The target is a protein containing a DUF6876 domain, DUF standing for "domain of unknown function". The site in play combines a helical surface with a neighbouring strand and the loops around them. The binder is a nanobody, a single antibody domain whose binding loops are called CDR1, CDR2 and CDR3.

Target sequence: MQENIKQELEENLPNFHGTENYYRHSIGNFIYTDGVKYLAEKAQCYWLLDVVGSYQYLEEVKKVPFQLWELITEKDQTAVVTMKEDSDMPDIIKQKLPYTDFPLEKIRLYLVDNVLMLTSEY

Starting nanobody: QVQLVESGGGLVQAGGSLRLSCAASGSTFSVNYVGWYRQAPGKQRELVAAIYISGGTEYADSVKGRFTISRDNAKNTVYLQMNSLKPGDTAVYYCNLIEFGTPSSPEYWGQGTQVTVSS

Structure prediction before any mutation:
Amino acid sequence: MQENIKQELEENLPNFHGTENYYRHSIGNFIYTDGVKYLAEKAQCYWLLDVVGSYQYLEEVKKVPFQLWELITEKDQTAVVTMKEDSDMPDIIKQKLPYTDFPLEKIRLYLVDNVLMLTSEY
Amino acid sequence: QVQLVESGGGLVQAGGSLRLSCAASGSTFSVNYVGWYRQAPGKQRELVAAIYISGGTEYADSVKGRFTISRDNAKNTVYLQMNSLKPGDTAVYYCNLIEFGTPSSPEYWGQGTQVTVSS
């Protein structure tokens, strides 16, 4: 696995506290922050934004005003993407991934008022 | 690697129906998106319909109410049911599939199937 990329992400992701720009993601028609753009480019994970967006076409997801999205990876390179209303709530979405090369064990994102952001940007 | 084969195109009179199939082979573990696009001579390729891993769907305004996209996961196949066909629907129809989970976000296109709607 790419230890340099993982360490760089871990060092830089917490430094995003707000955003200067917003970017449009067509699948799911949401916008995202500078921090999410950094993550997507550095971790090469625009596909994760596609997963989030794909679920916005479901009413049971779209109606949830605060969406807590997580990607959790395993050492065997399997992963799961989940969405819930709060950290202590049951999963509304659980999407299993049979393979990913995402460099972190876990990443959490918030989709709030149609804005996808890092937790540090909330 | 994924290969896509479209079928079901042909010649049909206006008002008729066709069902297009897009059969995927190879690894499809992380299919996020399957879309149907069409391209008429001299025109840009345009999205017709899409179905996402979630089951959510999207349609071009010009086909809403007439076309229906669906998928059969057991057959690894996506369908486009086209009803009330008009001469303006004449085009080559292409299947597009996007995987996720990797940096390249592999995108695959079929060879296309011709749909011709006669007046």
């Amino acid at each position: 696995m790419q230890e340099n990329i993982k360490q760089e992400l871990e060092e830089n992701l917490p430094n995003f506290h707000g955003t200067e720009n917003y970017y449009r993601h067509s699948i799911g028609n949401f916008i995202y922050t500078d921090g999410v753009k950094y993550l997507a480019e550095k971790a090469q994970c625009y596909w994760l934004l596609d997963v989030v967006g794909s679920y916005q076409y479901l009413e049971e997801v779209k109606k949830v005003p605060f969406q807590l999205w997580e990607l959790i990876t395993e050492k065997d390179q399997t992963a799961v993407v989940t969405m819930k209303e709060d950290s202590d709530m049951p999963d509304i979405i659980k999407q299993k991934l049979p393979y990913t090369d995402f460099p972190l064990e876990k990443i959490r994102l918030y989709l709030v008022d149609n804005v996808l952001m890092l937790t540090s940007e909330y | 690697q994924v290969q896509l084969v479209e079928s079901g195109g042909g010649l049909v009179q206006a008002g008729g129906s066709l069902r297009l199939s897009c059969a995927a082979s190879g690894s499809t573990f992380s299919v996020n998106y399957v879309g149907w696009y069409r391209q008429a001579p001299g025109k840009q390729r345009e999205l017709v319909a899409a179905i996402y891993i979630s089951g959510g769907t999207e349609y071009a305004d010009s086909v809403k109410g007439r076309f229906t996209i669906s998928r059969d996961n057991a057959k690894n196949t996506v369908y486009l049911q086209m009803n009330s066909l008009k001469p303006g629907d004449t085009a080559v129809y292409y299947c597009n599939l996007i995987e996720f989970g990797t940096p390249s976000s592999p995108e695959y296109w079929g060879q296309g199937t011709q749909v011709t709607v006669s007046s």

Every structure and outcome here is computed, and nothing has been measured in a lab. Residues are numbered sequentially along each chain, not by an antibody scheme.

At the start, the nanobody's CDR2 lies against target I27, S54, Y55, Y57, L58 and Q95. Its CDR3 reaches Q44, W47, V51, L97 and the loop from Y99 to D101. Each trial edits the running best, initially this starting design, and is compared with it. Edited positions always belong to the binder.

Q: Does S to D at position 54 make this nanobody a better predicted binder?

A: No, a worse one. This CDR2 serine hydrogen bonds to the backbone of the target's own S54 and rests against target Y55 and L58. With aspartate, the complex has no reliable modelled pose. A likely reason is that aspartate cannot donate a hydrogen bond as serine does, and it brings a charge into a partly greasy spot. The starting design stays.

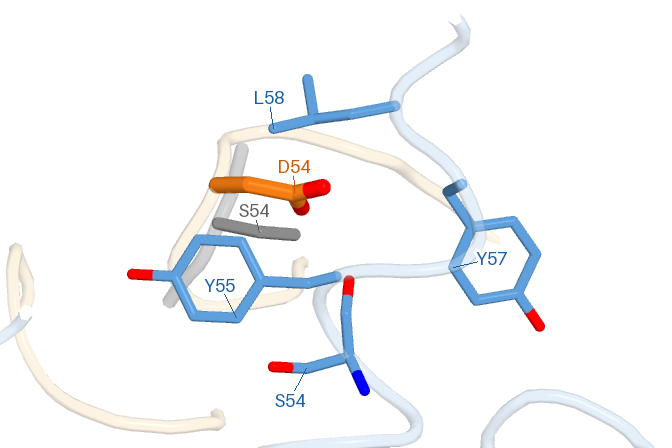
S to D at binder position 54 beside target S54, Y55, Y57 and L58, with the old side chain gray, the new one orange and target residues blue. Throughout, dashed lines are the polar contacts of just the one model drawn; the description keeps to bonds found in a majority of the models.

Q: Will the target be bound less tightly after P to T at position 103?

A: No, more tightly, by prediction. The CDR3 proline packs against target Q44 and D101. Threonine keeps the Q44 contact and hydrogen bonds to D101 through both backbone and side chain. It has a backbone NH and a hydroxyl, which proline lacks, and these probably suit the acidic neighbour. T103 joins the running best.

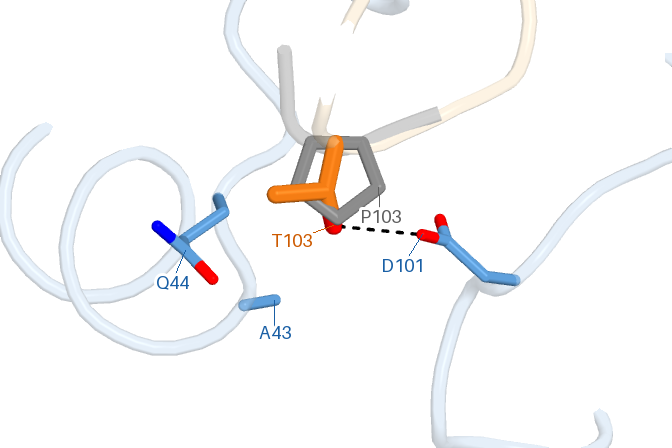
P to T at binder position 103, with target A43, Q44 and D101.

Q: Would S to N at position 30, Y to W at position 52 and G to M at position 56 strengthen the binder's grip?

A: Yes, they strengthen predicted binding greatly. In CDR1, S30 only grazes target P98, and asparagine finds no lasting contact. In CDR2, Y52 lies against target I27, S54 and Y57, whereas tryptophan covers I27, D50 and S54. Methionine packs against target Y57, which glycine hardly reaches. Binder S54 also gains packing and a further hydrogen bond with target S54.

The larger CDR2 side chains plausibly fill out the interface, though no single edit can take the credit. All three are carried forward.

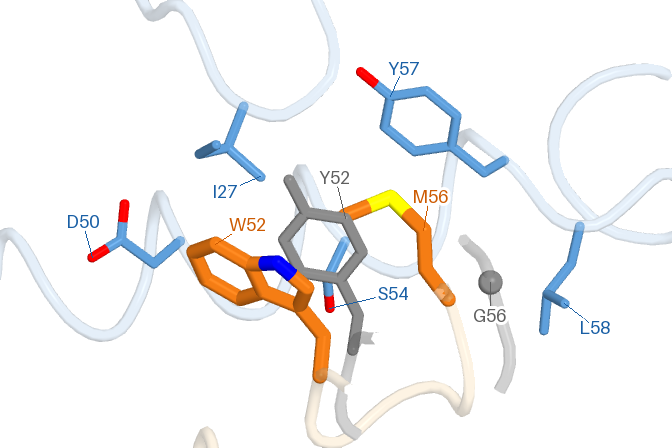
Y to W at binder position 52 and G to M at position 56, with target I27, D50, S54, Y57 and L58.

Q: Does T to P at position 102 make for a better binder?

A: No, it is predicted to be far worse. T102 packs against target Y99 and D101, and the proline variant cannot be placed with confidence. The binder residues on either side both use their backbones to hydrogen bond with the target, so proline's rigid ring may distort a stretch that needs a particular shape. Threonine stays.

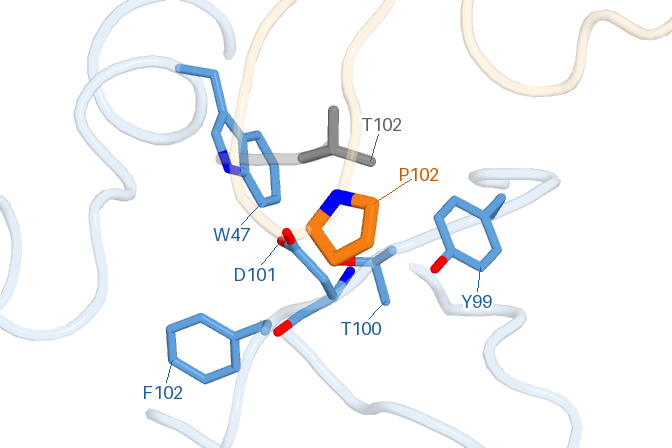
T to P at binder position 102, laid onto the earlier design's pose, with target W47, Y99, T100, D101 and F102.

Q: Will the target be held less tightly after S to F at position 54, G to D at position 101 and T to P at position 103?

A: Yes, much less tightly, the prediction says. Binder S54 hydrogen bonds to target S54, the backbone of G101 to target T100 and D101, and T103 to target D101. After the edits, no trustworthy pose emerges. Phenylalanine may be too bulky, the new aspartate may repel the target's D101, and proline undoes the earlier gain at 103. Their effects cannot be separated, and none is kept.

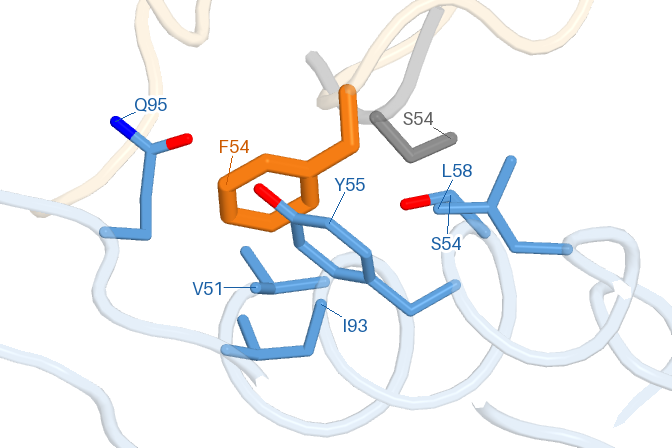
S to F at binder position 54, laid onto the earlier design's pose, with target V51, S54, Y55, L58, I93 and Q95.

Q: Would W to T at position 52 tighten the grip?

A: No, it weakens the predicted grip sharply. Tryptophan spans target I27, D50 and S54, while threonine leaves the binder without a convincing placement. Both tyrosine and tryptophan support a complex here, which suggests that the surface calls for a broad ring that a short side chain cannot replace. W52 remains.

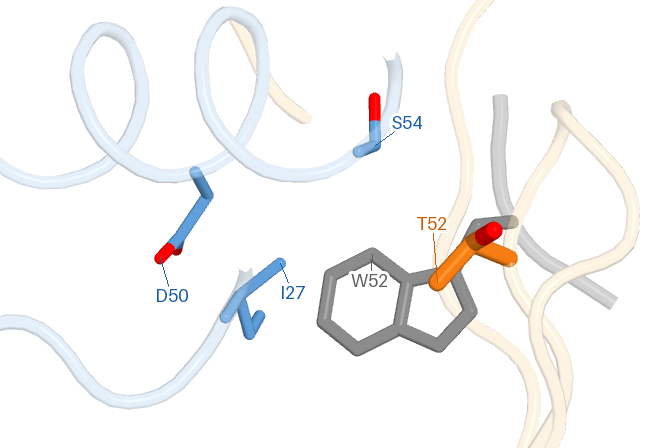
W to T at binder position 52, with target I27, D50 and S54.

Q: Does T to K at position 102 improve the binder?

A: Yes, in the prediction it does. Threonine packs against target Y99 and D101, and lysine against Y99 alone, so the contacts do not explain the gain. A positive charge might be welcome near the acidic D101, but no salt bridge appears. Unlike proline, lysine also leaves the backbone free to adjust. K102 enters the running best.

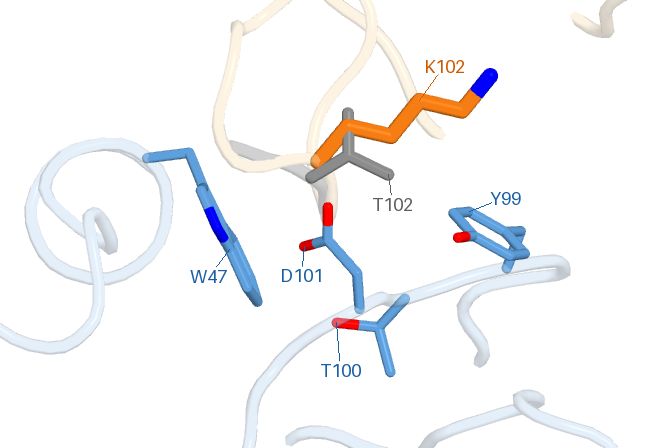
T to K at binder position 102, with target W47, Y99, T100 and D101.

Q: Will binding be looser after S to A at position 54?

A: Yes, it is modelled as far looser. Alanine still packs against target S54 and Y55, and reaches L58, but the serine's hydrogen bonds are gone. Binder W52 loses its packing on target D50 and S54, and I53 loses V51.

New contacts, from binder T28 to target P98 and from F100 to Q95 and L97, do not compensate. The hydroxyl seems to help seat CDR2 as a whole. Serine stays.

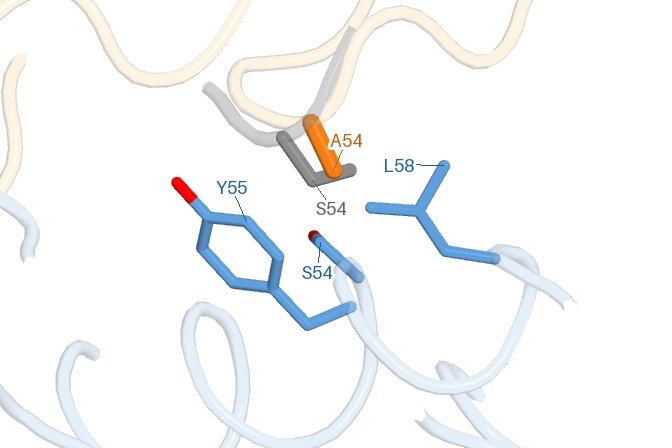
S to A at binder position 54, with target S54, Y55 and L58.

Q: Would S to T at position 54 strengthen the hold on the target?

A: No, the computed hold is much weaker. Threonine keeps the packing against target S54 and Y55 but makes none of serine's hydrogen bonds, and binder W52 loses target D50. Having a hydroxyl is apparently not enough, perhaps because the extra methyl group stops it from pointing the right way. The running best is unchanged.

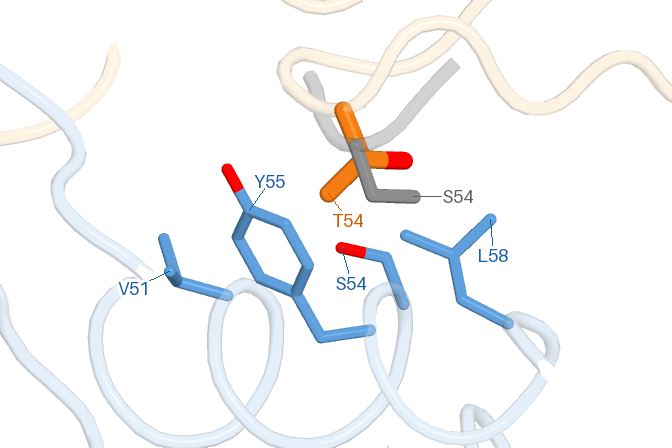
S to T at binder position 54, with target V51, S54, Y55 and L58.

Q: Do V to P at position 31, S to A at position 54 and S to I at position 105 make a better binder?

A: No, a far worse one by prediction. Proline gives up the CDR1 valine's contact with target P98. Alanine loses the hydrogen bonds to target S54 and packs only against Y55. Isoleucine finds no steady partner where the CDR3 serine brushes W47.

Binder N32 gains a hydrogen bond to target Q95 and I53 trades V51 for Y55, while W52 loses D50. Alanine at 54 is very costly on its own, so this says little about the other edits. All are dropped.

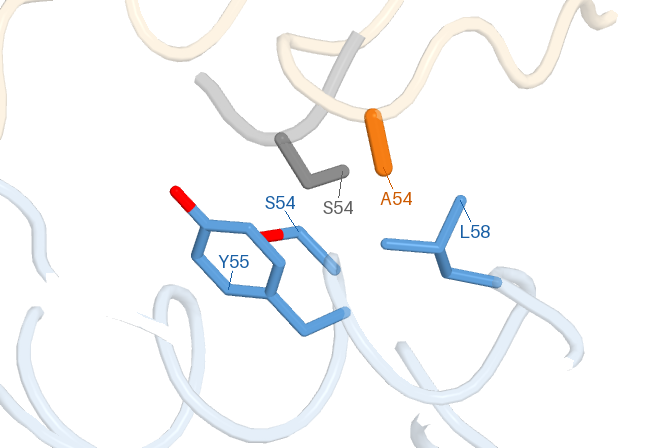
S to A at binder position 54, with target S54, Y55 and L58.

Q: Will the target be bound less tightly after S to R at position 54?

A: Yes, a large loss is predicted. In place of serine's close fit against target S54 and Y55, arginine yields no dependable pose. It can donate hydrogen bonds, but is probably far too long to make them in this space. Serine is retained.

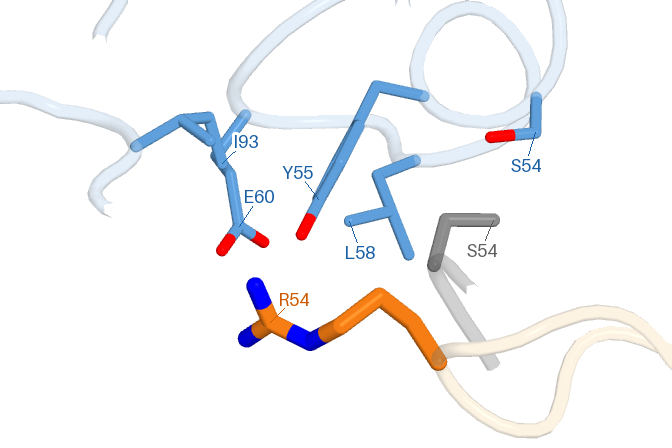
S to R at binder position 54, with target S54, Y55, L58, E60 and I93.

Q: Would T to Q at position 103 firm up the grip?

A: Yes, it strengthens modelled binding. Glutamine gives up threonine's side-chain hydrogen bond to target D101 but keeps the backbone one, and packs against both Q44 and D101. Next door, binder S104 gains backbone and side-chain hydrogen bonds with target Q44. The benefit may therefore come from how this stretch of CDR3 settles. Q103 is carried forward.

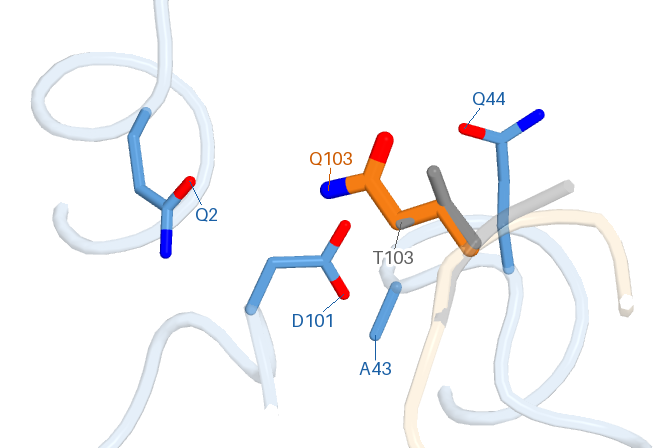
T to Q at binder position 103, with target Q2, A43, Q44 and D101.

Q: Do S to T at position 54, F to Y at position 100 and G to S at position 101 give a better binder?

A: No, the predicted binder is much worse. Beforehand, binder S54 hydrogen bonds to target S54, F100 nestles against W47, D50 and V51, and the G101 backbone bonds to T100 and D101. Afterwards, the binder's position is uncertain. The CDR3 edits could crowd their surroundings, but threonine at 54 already does heavy damage alone. None is adopted.

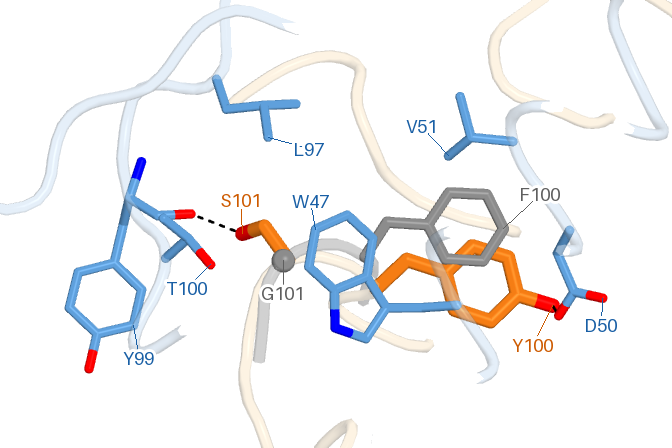
G to S at binder position 101 and F to Y at position 100, with target W47, D50, V51, L97, Y99 and T100.

Q: Will the hold loosen after I to V at position 53, S to D at position 104 and S to K at position 105?

A: Yes, it is expected to loosen. The shorter valine in CDR2 keeps target Q95 but loses V51. Aspartate only skims target Q44, where serine hydrogen bonds. Lysine turns a faint touch on W47 into packing and forms a salt bridge with D50.

Elsewhere, binder N30 gains a hydrogen bond to the backbone of target Y99, while V31 loses P98 and M56 loses I27. The losses appear to outweigh the gains, salt bridge included, and the running best stands.

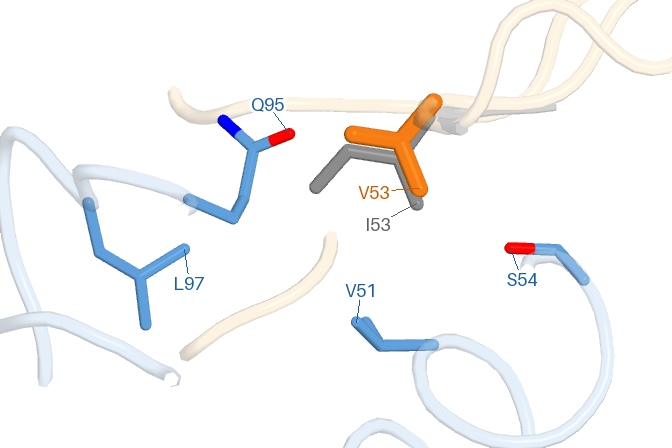
I to V at binder position 53, with target V51, S54, Q95 and L97.

Q: Would F to I at position 100, G to H at position 101 and S to Q at position 104 strengthen binding?

A: No, they weaken it greatly in the prediction. Isoleucine scarcely reaches target W47 and V51, where phenylalanine packs against both and D50. Histidine adds packing on L97 and a hydrogen bond to the Y99 backbone, and keeps the bond to T100, but loses glycine's backbone pairing with D101. Glutamine forfeits the hydrogen bonds to Q44, and binder M56 loses target I27.

Several CDR3 anchors loosen together, so the blame cannot be assigned to one edit. The set is discarded.

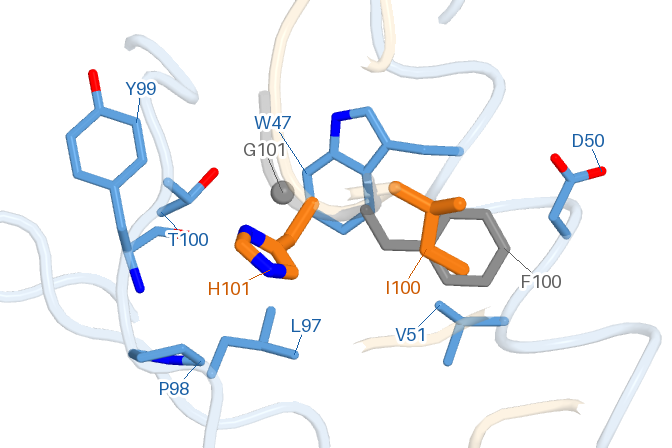
G to H at binder position 101 and F to I at position 100, with target W47, D50, V51, L97, P98, Y99 and T100.

Q: Does V to T at position 31 make this a better binder?

A: No, its predicted binding is about the same. Both residues pack against target P98. They are similar in size and branching, so this contact seems to depend more on shape than on polarity. Valine stays.

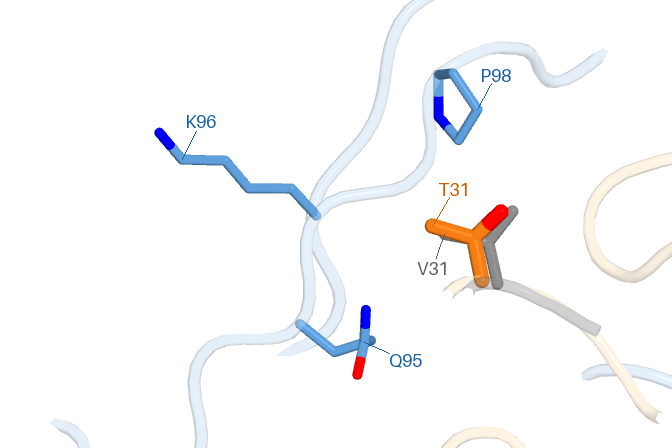
V to T at binder position 31, with target Q95, K96 and P98.

Q: Will the target be bound less tightly after S to N at position 105?

A: Yes, less tightly, as computed. Both side chains make only glancing contact with target W47, so nothing at the position itself explains the drop. Elsewhere, binder S104 loses its backbone pairing with target Q44, V31 loses P98 and M56 loses I27, which suggests a shift in how the nanobody sits. Serine is kept.

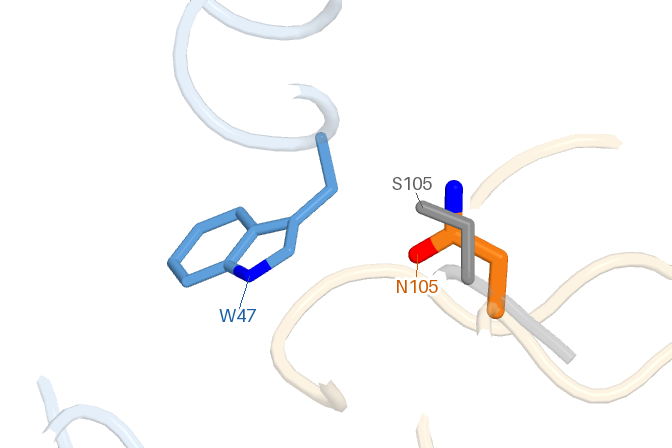
S to N at binder position 105, with target W47.

The best design overall carries N30, W52, M56, K102 and Q103. It is predicted to bind far better than the starting nanobody, and its interface is modelled with confidence.

Final nanobody: QVQLVESGGGLVQAGGSLRLSCAASGSTFNVNYVGWYRQAPGKQRELVAAIWISGMTEYADSVKGRFTISRDNAKNTVYLQMNSLKPGDTAVYYCNLIEFGKQSSPEYWGQGTQVTVSS

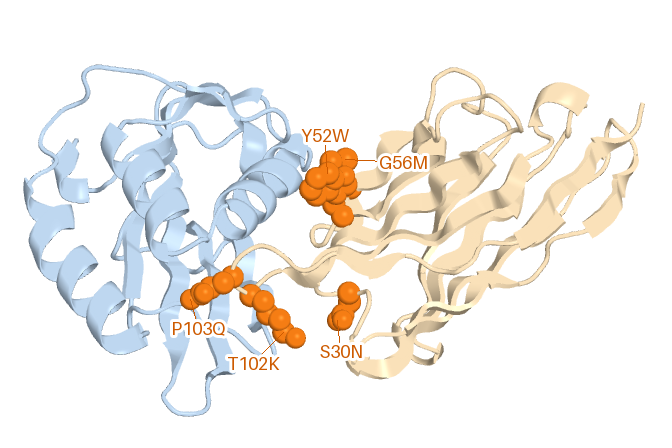
The whole final complex, with the target pale blue, the binder pale orange and the side chains that differ from the start as orange spheres.

For this target, the predictions favor an interface carried by CDR2 and CDR3. In CDR2, they favor serine at 54, hydrogen bonded to target S54, and a large aromatic at 52, with tryptophan covering target I27, D50 and S54. The best design flanks these with hydrophobic side chains, I53 against target V51 and Q95 and M56 against I27 and Y57, though neither is tested alone.

In CDR3, the favored design sets F100 against target W47, D50 and V51, and pairs the backbone of G101 with T100 and D101. The evidence for these residues, and for S104 hydrogen bonding to target Q44, comes from contacts and combined edits. Single edits favor lysine at 102, beside target Y99, and glutamine at 103, between target Q44 and D101. In CDR1, valine or threonine serves at 31 against target P98.

The predictions argue against replacing serine at 54, even with alanine or threonine, and against a small side chain at 52, proline at 102 or 103, and asparagine at 105. They also warn against buying a new contact at the cost of the hydrogen bonds and packing that seat the two loops.